# Around a Tryptophan: Designing a Minibinder for a FabA-like Domain

A tryptophan near the start of the target chain gives this site its character: a broad aromatic surface, with a second tryptophan and a glutamate close by. It belongs to a FabA-like domain from a Deltaproteobacteria bacterium. The binder is a 63-residue helical miniprotein. Structures and outcomes alike are computed here, not measured, and the predictions may be wrong.

Target sequence: MTESSNTWLPLRNVHTTPEGRWESNAQFGSSAEWFSGHFEGYPLLPGVTLLALAAETVKIKGREEGRTLGVLSLLGVRFKDFVFPGSELLISIAAMPPFARANLDFQITCQDKVAAQGVLIVTENAPCE

Starting design, the first reference: QFYKMFKNLKKKLKKMTDEEAIEFFFGADDKKLKKPKKLSKKSGGNFKEKMEKLLDRLEKEFQ

Folding the sequences together gives this model.
Amino acid sequence: MTESSNTWLPLRNVHTTPEGRWESNAQFGSSAEWFSGHFEGYPLLPGVTLLALAAETVKIKGREEGRTLGVLSLLGVRFKDFVFPGSELLISIAAMPPFARANLDFQITCQDKVAAQGVLIVTENAPCE
Amino acid sequence: QFYKMFKNLKKKLKKMTDEEAIEFFFGADDKKLKKPKKLSKKSGGNFKEKMEKLLDRLEKEFQ
Repeated sequence: MTESSNTWLPLRNVHTTPEGRWESNAQFGSSAEWFSGHFEGYPLLPGVTLLALAAETVKIKGREEGRTLGVLSLLGVRFKDFVFPGSELLISIAAMPPFARANLDFQITCQDKVAAQGVLIVTENAPCE
Repeated sequence: QFYKMFKNLKKKLKKMTDEEAIEFFFGADDKKLKKPKKLSKKSGGNFKEKMEKLLDRLEKEFQ
């Protein structure tokens, strides 16, 4: 349903699964700036990009539910496989419960193999500007 | 703001060597390391600078 307007983090199919997880898809072509300079002849997507995709998913789903959510920190993050240009990514995150802070497991798969997994420590912030 | 993840990653990156940073941002689980021998190699001379710029931009986007 929801698509990110952020061209740097172009999420697609942002939705809640029947199991209640927050999911989205992403794919980066070889010209994406995330591959710039790493590495010559062997372009790899940085792990930080995968973390950013997870954070963007939380942001979008939070907004859809009328919540302002942010990723405070990470716990137990592991990068388990390389991500090359053109690979289809699936981001899957536990949905935020009705608490002000929660530990949400996440997993990013690349063509059916786990590329990253870990836990996002997510907080909800009151709009007080 | 409340998106402190990227700020904390920037702080961590500043304390790393280039080798540590490459392993942190591009490493893979030991079960699958046999393919990516290039990642145990040294990056180009400005790798940490590139990662810091990416993290700066991300921090701004998630403020």

The tryptophan is W8, and its neighbors are W34 and E33. In the starting model, the binder's last helix covers this corner, its first residues run along target strand residues T68 to L74, and its second helix meets the loop residues H38 to P46.

## The last helix at W8 and W34

The first variant combines S43T, L55I, L58S and F62W. In the reference, S43 has no steady target contact and L55 packs on V48. L58 packs on W8, W34 and A52, while F62 covers L9, A55, E56 and K59. The variant is inferior by the score, so the reference stands. The model finds no dependable placement for this binder, so new contacts can't be read. Serine at 58 is small and polar, a plausible weakness beside two tryptophans, but four changes came together.

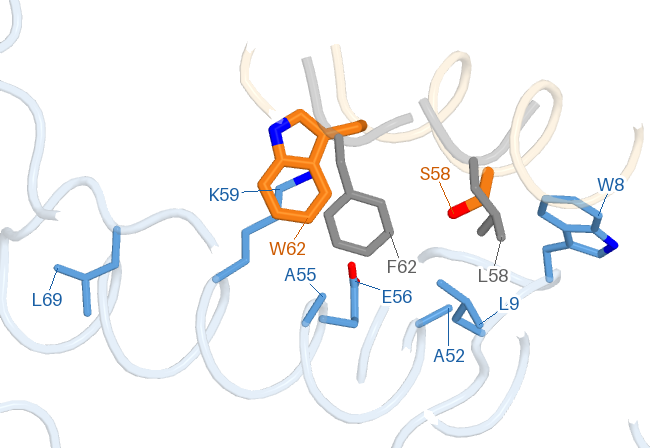
F62W and L58S laid onto the reference's pose near target residues W8, A52, A55 and E56, with old side chains gray, new ones orange and the target blue. Dashes in these pictures mark polar contacts in a single prediction; the text goes by what most predictions agree on, which may be fewer bonds.

The next variant changes only that central leucine, L58M, keeping a greasy side chain against W8, W34 and A52. It is predicted to be harmful, and the reference is kept. Again no reliable pose emerges. Methionine is longer and lacks leucine's branch, so the fit against the tryptophans may suffer.

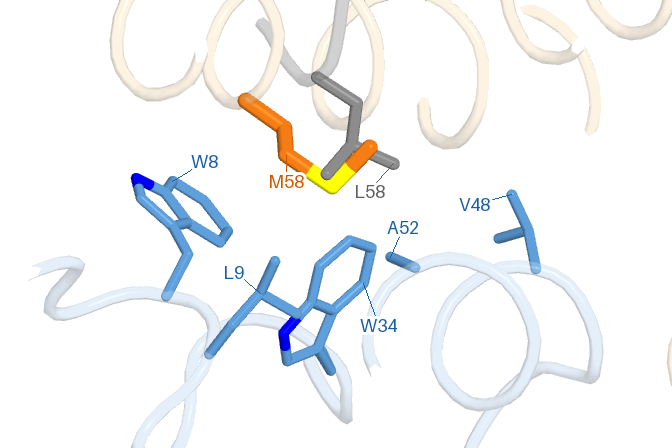
L58M beside target residues W8, W34, V48 and A52.

## The opening loop, helix 2 and the loop after it

This variant carries Y3I, F26L, D29E and L58W. Y3's side chain hydrogen bonds to the backbone of L69 and packs on L69 and G70. F26, in helix 2, packs on H38, F39, L44, L45 and P46. D29, in the loop that follows, forms a salt bridge with R78, shares a backbone pairing with F79 and touches K80. L58 is the leucine at W8 and W34. The combination is predicted to destabilize the complex strongly, and it is dropped. The binder's position is too uncertain to compare contacts. Isoleucine can't replace tyrosine's hydrogen bond, which may contribute, but the blame can't be divided.

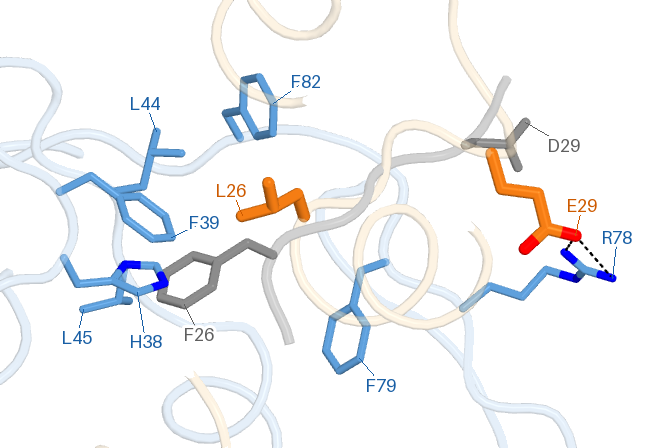
F26L and D29E, near target residues H38, F39 and L44 and near R78 and F79 respectively.

F26Y alone keeps the aromatic ring in helix 2 and adds a hydroxyl. By the score it is level with the reference, which therefore stays unchanged. Y26 holds all five of F26's packing partners, and its side chain gains a hydrogen bond to the backbone of L44. Contacts shift elsewhere: A28 trades D81 and F82 for K80 and a backbone pairing with F79. Retaining the ring probably explains why so little is lost.

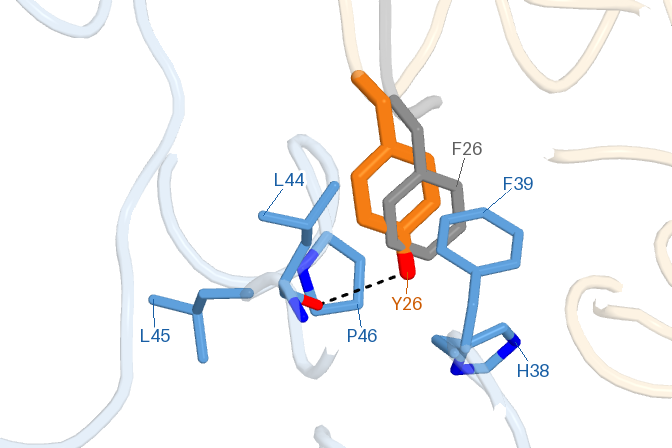
F26Y among target residues H38, F39, L44, L45 and P46.

## The end of the last helix

E61 packs on W8, and its backbone hydrogen bonds to K59. The substitution E61G removes the whole side chain. This variant is inferior by the score and is not carried forward. The model gives no trustworthy interface for it. Glycine has nothing to lay against W8 and also tends to loosen helices, so either effect could be at work.

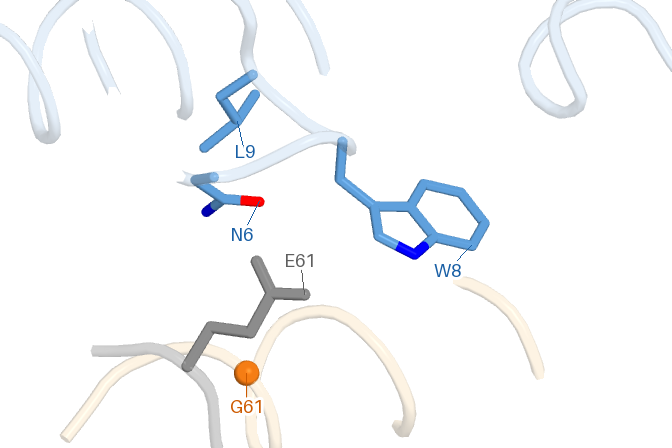
E61G near target residues N6, W8 and L9.

A broader variant joins I22A, D29Y, L55D and F62V. I22 only grazes F39. D29 makes its salt bridge with R78, L55 packs on V48, and F62 covers L9, A55, E56 and K59. Together the four are predicted to be very harmful, and the reference remains. No settled pose is available. L55D puts a charge where a greasy side chain met V48, and D29Y gives up a charge beside R78; either could hurt, but neither is tested alone.

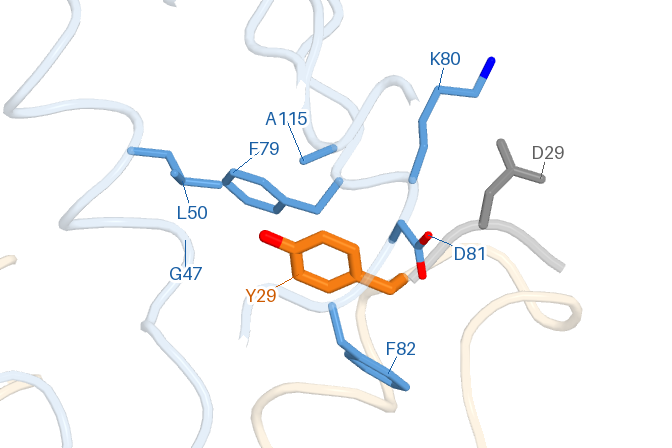
D29Y laid onto the reference's pose near target residues F79, K80, D81 and F82.

L54, in the last helix, packs on both W8 and W34. L54F swaps it for a flat aromatic ring. The change is predicted to be harmless, giving no reason to replace the reference. F54 still packs on W8 and W34 and also reaches E33. An aromatic side chain is at home beside tryptophans, which fits the near-even result.

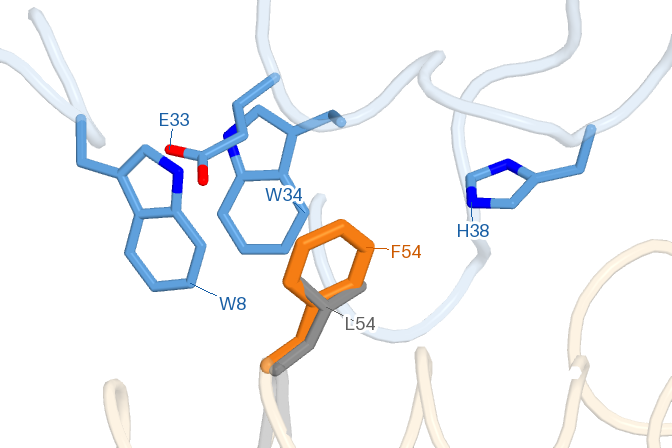
L54F facing target residues W8, E33 and W34.

## The charged patch at R78 and K80

D29E keeps the negative charge in the loop after helix 2 and lengthens the side chain by one carbon. D29 was bonded to R78 and touching K80. This variant is superior by the score, and E29 is carried into the new reference. E29 now forms salt bridges with both R78 and K80 while keeping the backbone pairing with F79. The extra length probably helps it serve two positive partners. The binder's F2 also moves, leaving L69, G70 and N125 for L51 and A55. Since D29E is favorable alone, the earlier failure that included it more likely lies with its companions.

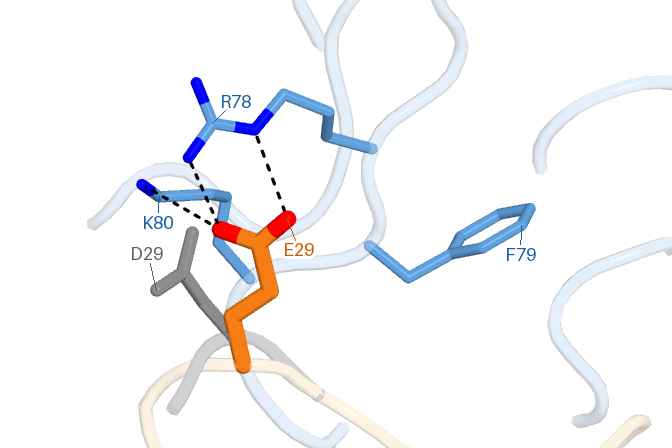
D29E between target residues R78, F79 and K80.

## Aromatic and greasy surfaces across the helices

Four substitutions now arrive together: F6W, F26Y, P36L and K50W. F6, in helix 1, packs on V48, and F26 covers the loop from H38 to P46. P36, in helix 3, has no steady target contact, while K50, in helix 4, packs on G37. The variant is predicted to stabilize the complex, and all four changes join E29 in the reference. The binder's pose shifts. W6 packs on L51 and A52, and Y26 meets F39, L44, P46 and F82. L36 reaches F39, Y42, L44 and F82, while W50 covers H38 and P46. F2 returns to L69 and G70. More greasy and aromatic surface against the target is a likely reason, though the gain belongs to the group.

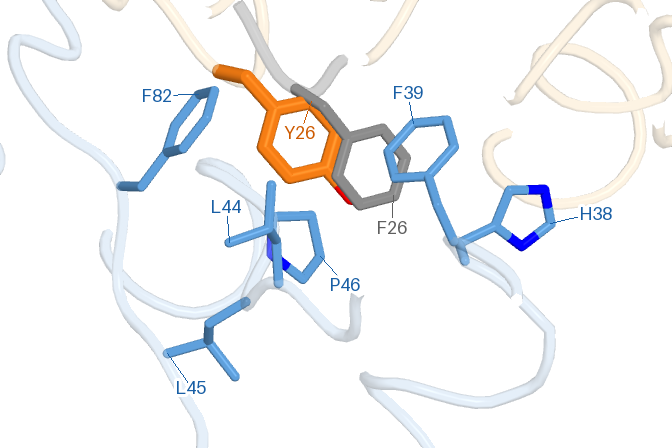
F26Y near target residues F39, L44, P46 and F82.

The following variant brings Y3M, Y26W, S40H and L54I. Y3's side chain hydrogen bonds to the backbone of L69 and packs on G70 and V71. Y26 sits against F39, L44, P46 and F82; S40 packs on F39, and L54 on W34. The set is predicted to be harmful, so none of it is kept. W26 actually gains contacts, including side-chain hydrogen bonds to the backbone of L44 and L45, and I54 adds W8. M3, however, touches only G70, and the binder's M5 loses L51 and S73. Methionine can't supply tyrosine's hydrogen bond, which may be part of the cost.

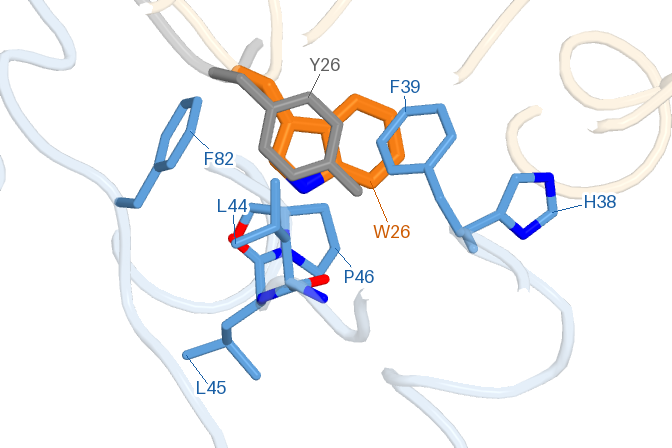
Y26W near target residues H38, F39, L44, L45 and P46.

## The positive charge facing E33

R57, in the last helix, packs on W8 and forms a salt bridge with E33. R57K retains the positive charge on a different side chain. The score barely separates this variant from the reference, which stays in place. K57 keeps both the packing and the salt bridge, so preserving the charge seems to be enough.

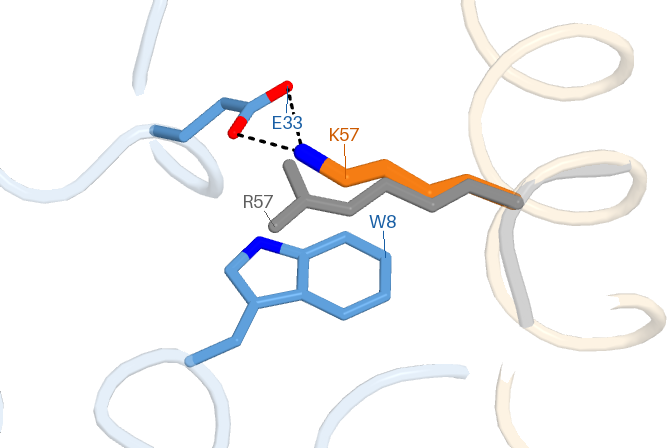
R57K beside target residues W8 and E33.

## The loop beside F82

The next variant contains I22V, Y26D, A28V and L58Y. I22 grazes F39, Y26 packs on F39, L44, P46 and F82, and A28 touches F82. L58 packs on W8, W34 and V48. This combination is far inferior by the score and is set aside. D26 hydrogen bonds to H38 and to the backbone of G47 but loses Y26's packing. V28 covers F79 through F82, and Y58 gains a hydrogen bond to N6, yet F2 comes away from T68, L69 and G70. Replacing an aromatic ring with a small charged group is a plausible problem, though not an isolated one.

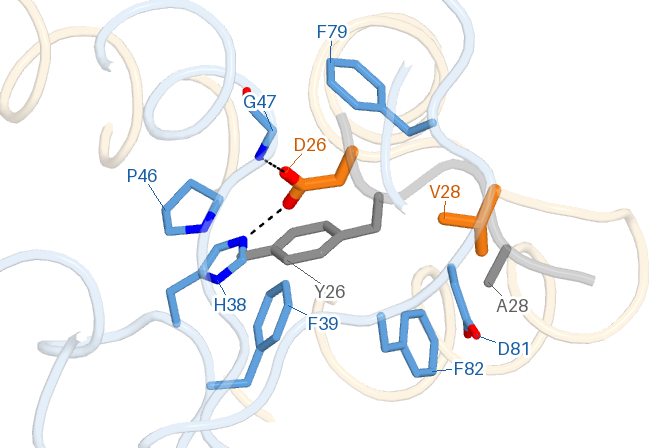
Y26D and A28V near target residues H38, G47, F79, D81 and F82.

A28G trims the loop residue that packs on F82 down to a bare hydrogen. The variant is predicted to be helpful, and G28 enters the reference. G28 makes only slight contact with F79 and K80, so the listed contacts do not explain the improvement.

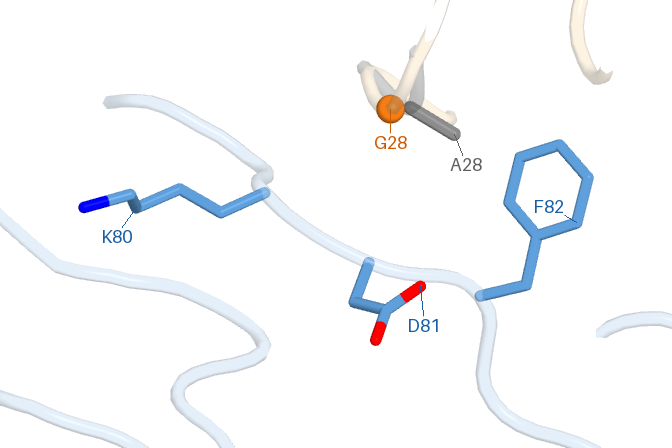
A28G near target residues K80, D81 and F82.

## Helix 1 along the strands

This variant groups M5L, S40A, L58F and E61Q. M5 packs on L51, V71, S73 and L74 and pairs with L72 through its backbone. S40 lies lightly on F39, L58 packs on W8, W34 and V48, and E61 rests on W8. The result is predicted to be strongly destabilizing, so the reference is unchanged. L5 retains only L74, and F2 loses T68, L69 and G70. F58 still packs on both tryptophans, and Q61 still meets W8. Leucine's shorter reach may explain the lost contacts at position 5, but the overall penalty is shared.

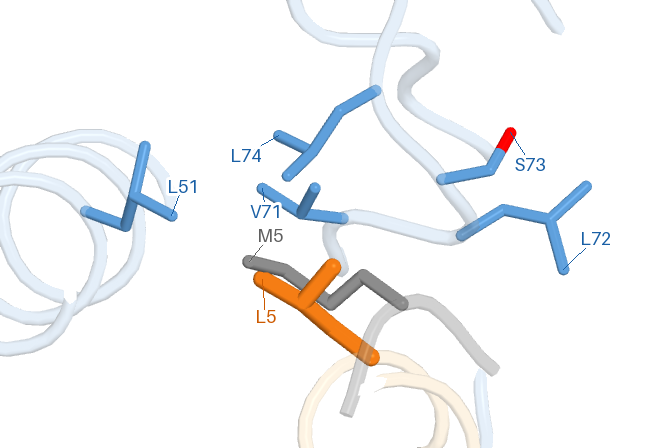
M5L near target residues L51, V71, S73 and L74.

N8, also in helix 1, just brushes S73. N8K offers a longer, positively charged side chain there. It is predicted to be harmless, a near tie that leaves the reference as it was. K8 packs on S73, while other contacts are exchanged: W6 gains V48, but L58 loses it, and K4 loses its backbone pairing with L72. These small trades may roughly cancel.

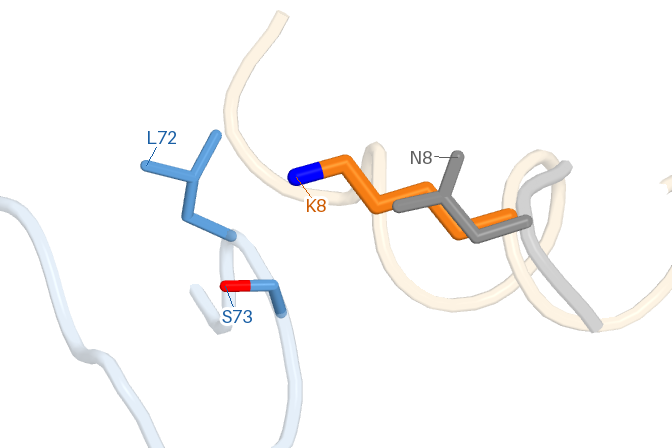
N8K beside target residues L72 and S73.

## W8 and E33 again, then both ends of the binder

R57K returns, this time in the reference that includes G28. R57 still packs on W8 and bridges to E33. Once more the outcome is about even, and arginine stays. K57 preserves both interactions, although the binder's N46 loses its hydrogen bond to H38. The same charge again appears sufficient.

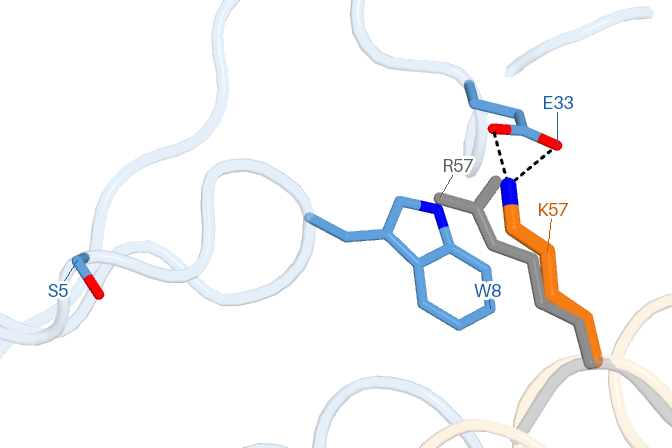
R57K near target residues W8 and E33 in the later reference.

Another variant unites F2K, W50E, R57K and E61K. F2 packs on T68, L69, G70, T123 and N125. W50 covers H38 and P46, R57 pairs with E33, and E61 packs on W8. The set is predicted to be harmful and is not adopted. K2 only skims V71 and L72, and E50 scarcely meets H38. K57 keeps its contacts; K61 gains a salt bridge with E56 but sits close to the like-charged K59. Exchanging two large aromatics for charged side chains is a reasonable suspect, though their effects are not separated.

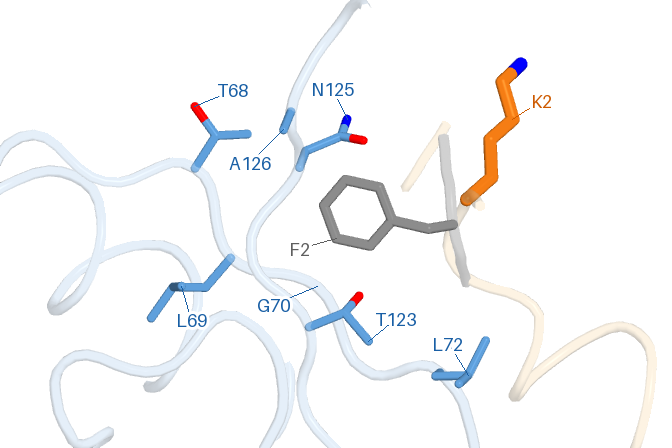
F2K near target residues T68, L69, G70, T123 and N125.

## The resulting design

The overall best is the reference that includes A28G. Against the starting design it carries F6W, F26Y, A28G, D29E, P36L and K50W, and it is far superior by the score. Its modelled interface is confident.

Final design: QFYKMWKNLKKKLKKMTDEEAIEFFYGGEDKKLKKLKKLSKKSGGNFKEWMEKLLDRLEKEFQ

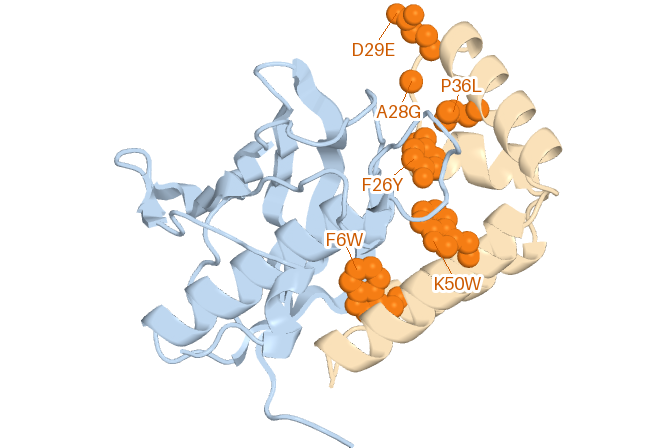
The whole final complex, with the target pale blue, the binder pale orange and the side chains that differ from the start shown as orange spheres.

## What this target wants from a binder

The predictions favor a greasy last helix against W8 and W34. Leucine suits position 58, where methionine alone loses, while position 54 tolerates leucine or phenylalanine. Position 57 wants a positive charge for E33, and arginine and lysine serve about equally. At 61, glutamate is better than glycine; glutamine and lysine remain unresolved because they appeared only in losing groups.

Near R78 and K80, position 29 favors an acid, with glutamate ahead of aspartate. Next to it, position 28 favors glycine over alanine, a reminder that more contact does not always mean a better prediction.

Along H38 to P46, an aromatic at 26 is a sound choice: phenylalanine and tyrosine score alike in the starting design. Tryptophan there was tried only in a losing group. W6, L36 and W50 belong to a favorable set with Y26, but their separate contributions are unknown.

At the strands, F2, Y3 and M5 supply much of the contact. Their replacements appeared only in losing combinations, so keeping them is the cautious choice, not a proven need. The same caution applies to placing small polar or charged side chains where the binder now packs greasy or aromatic ones.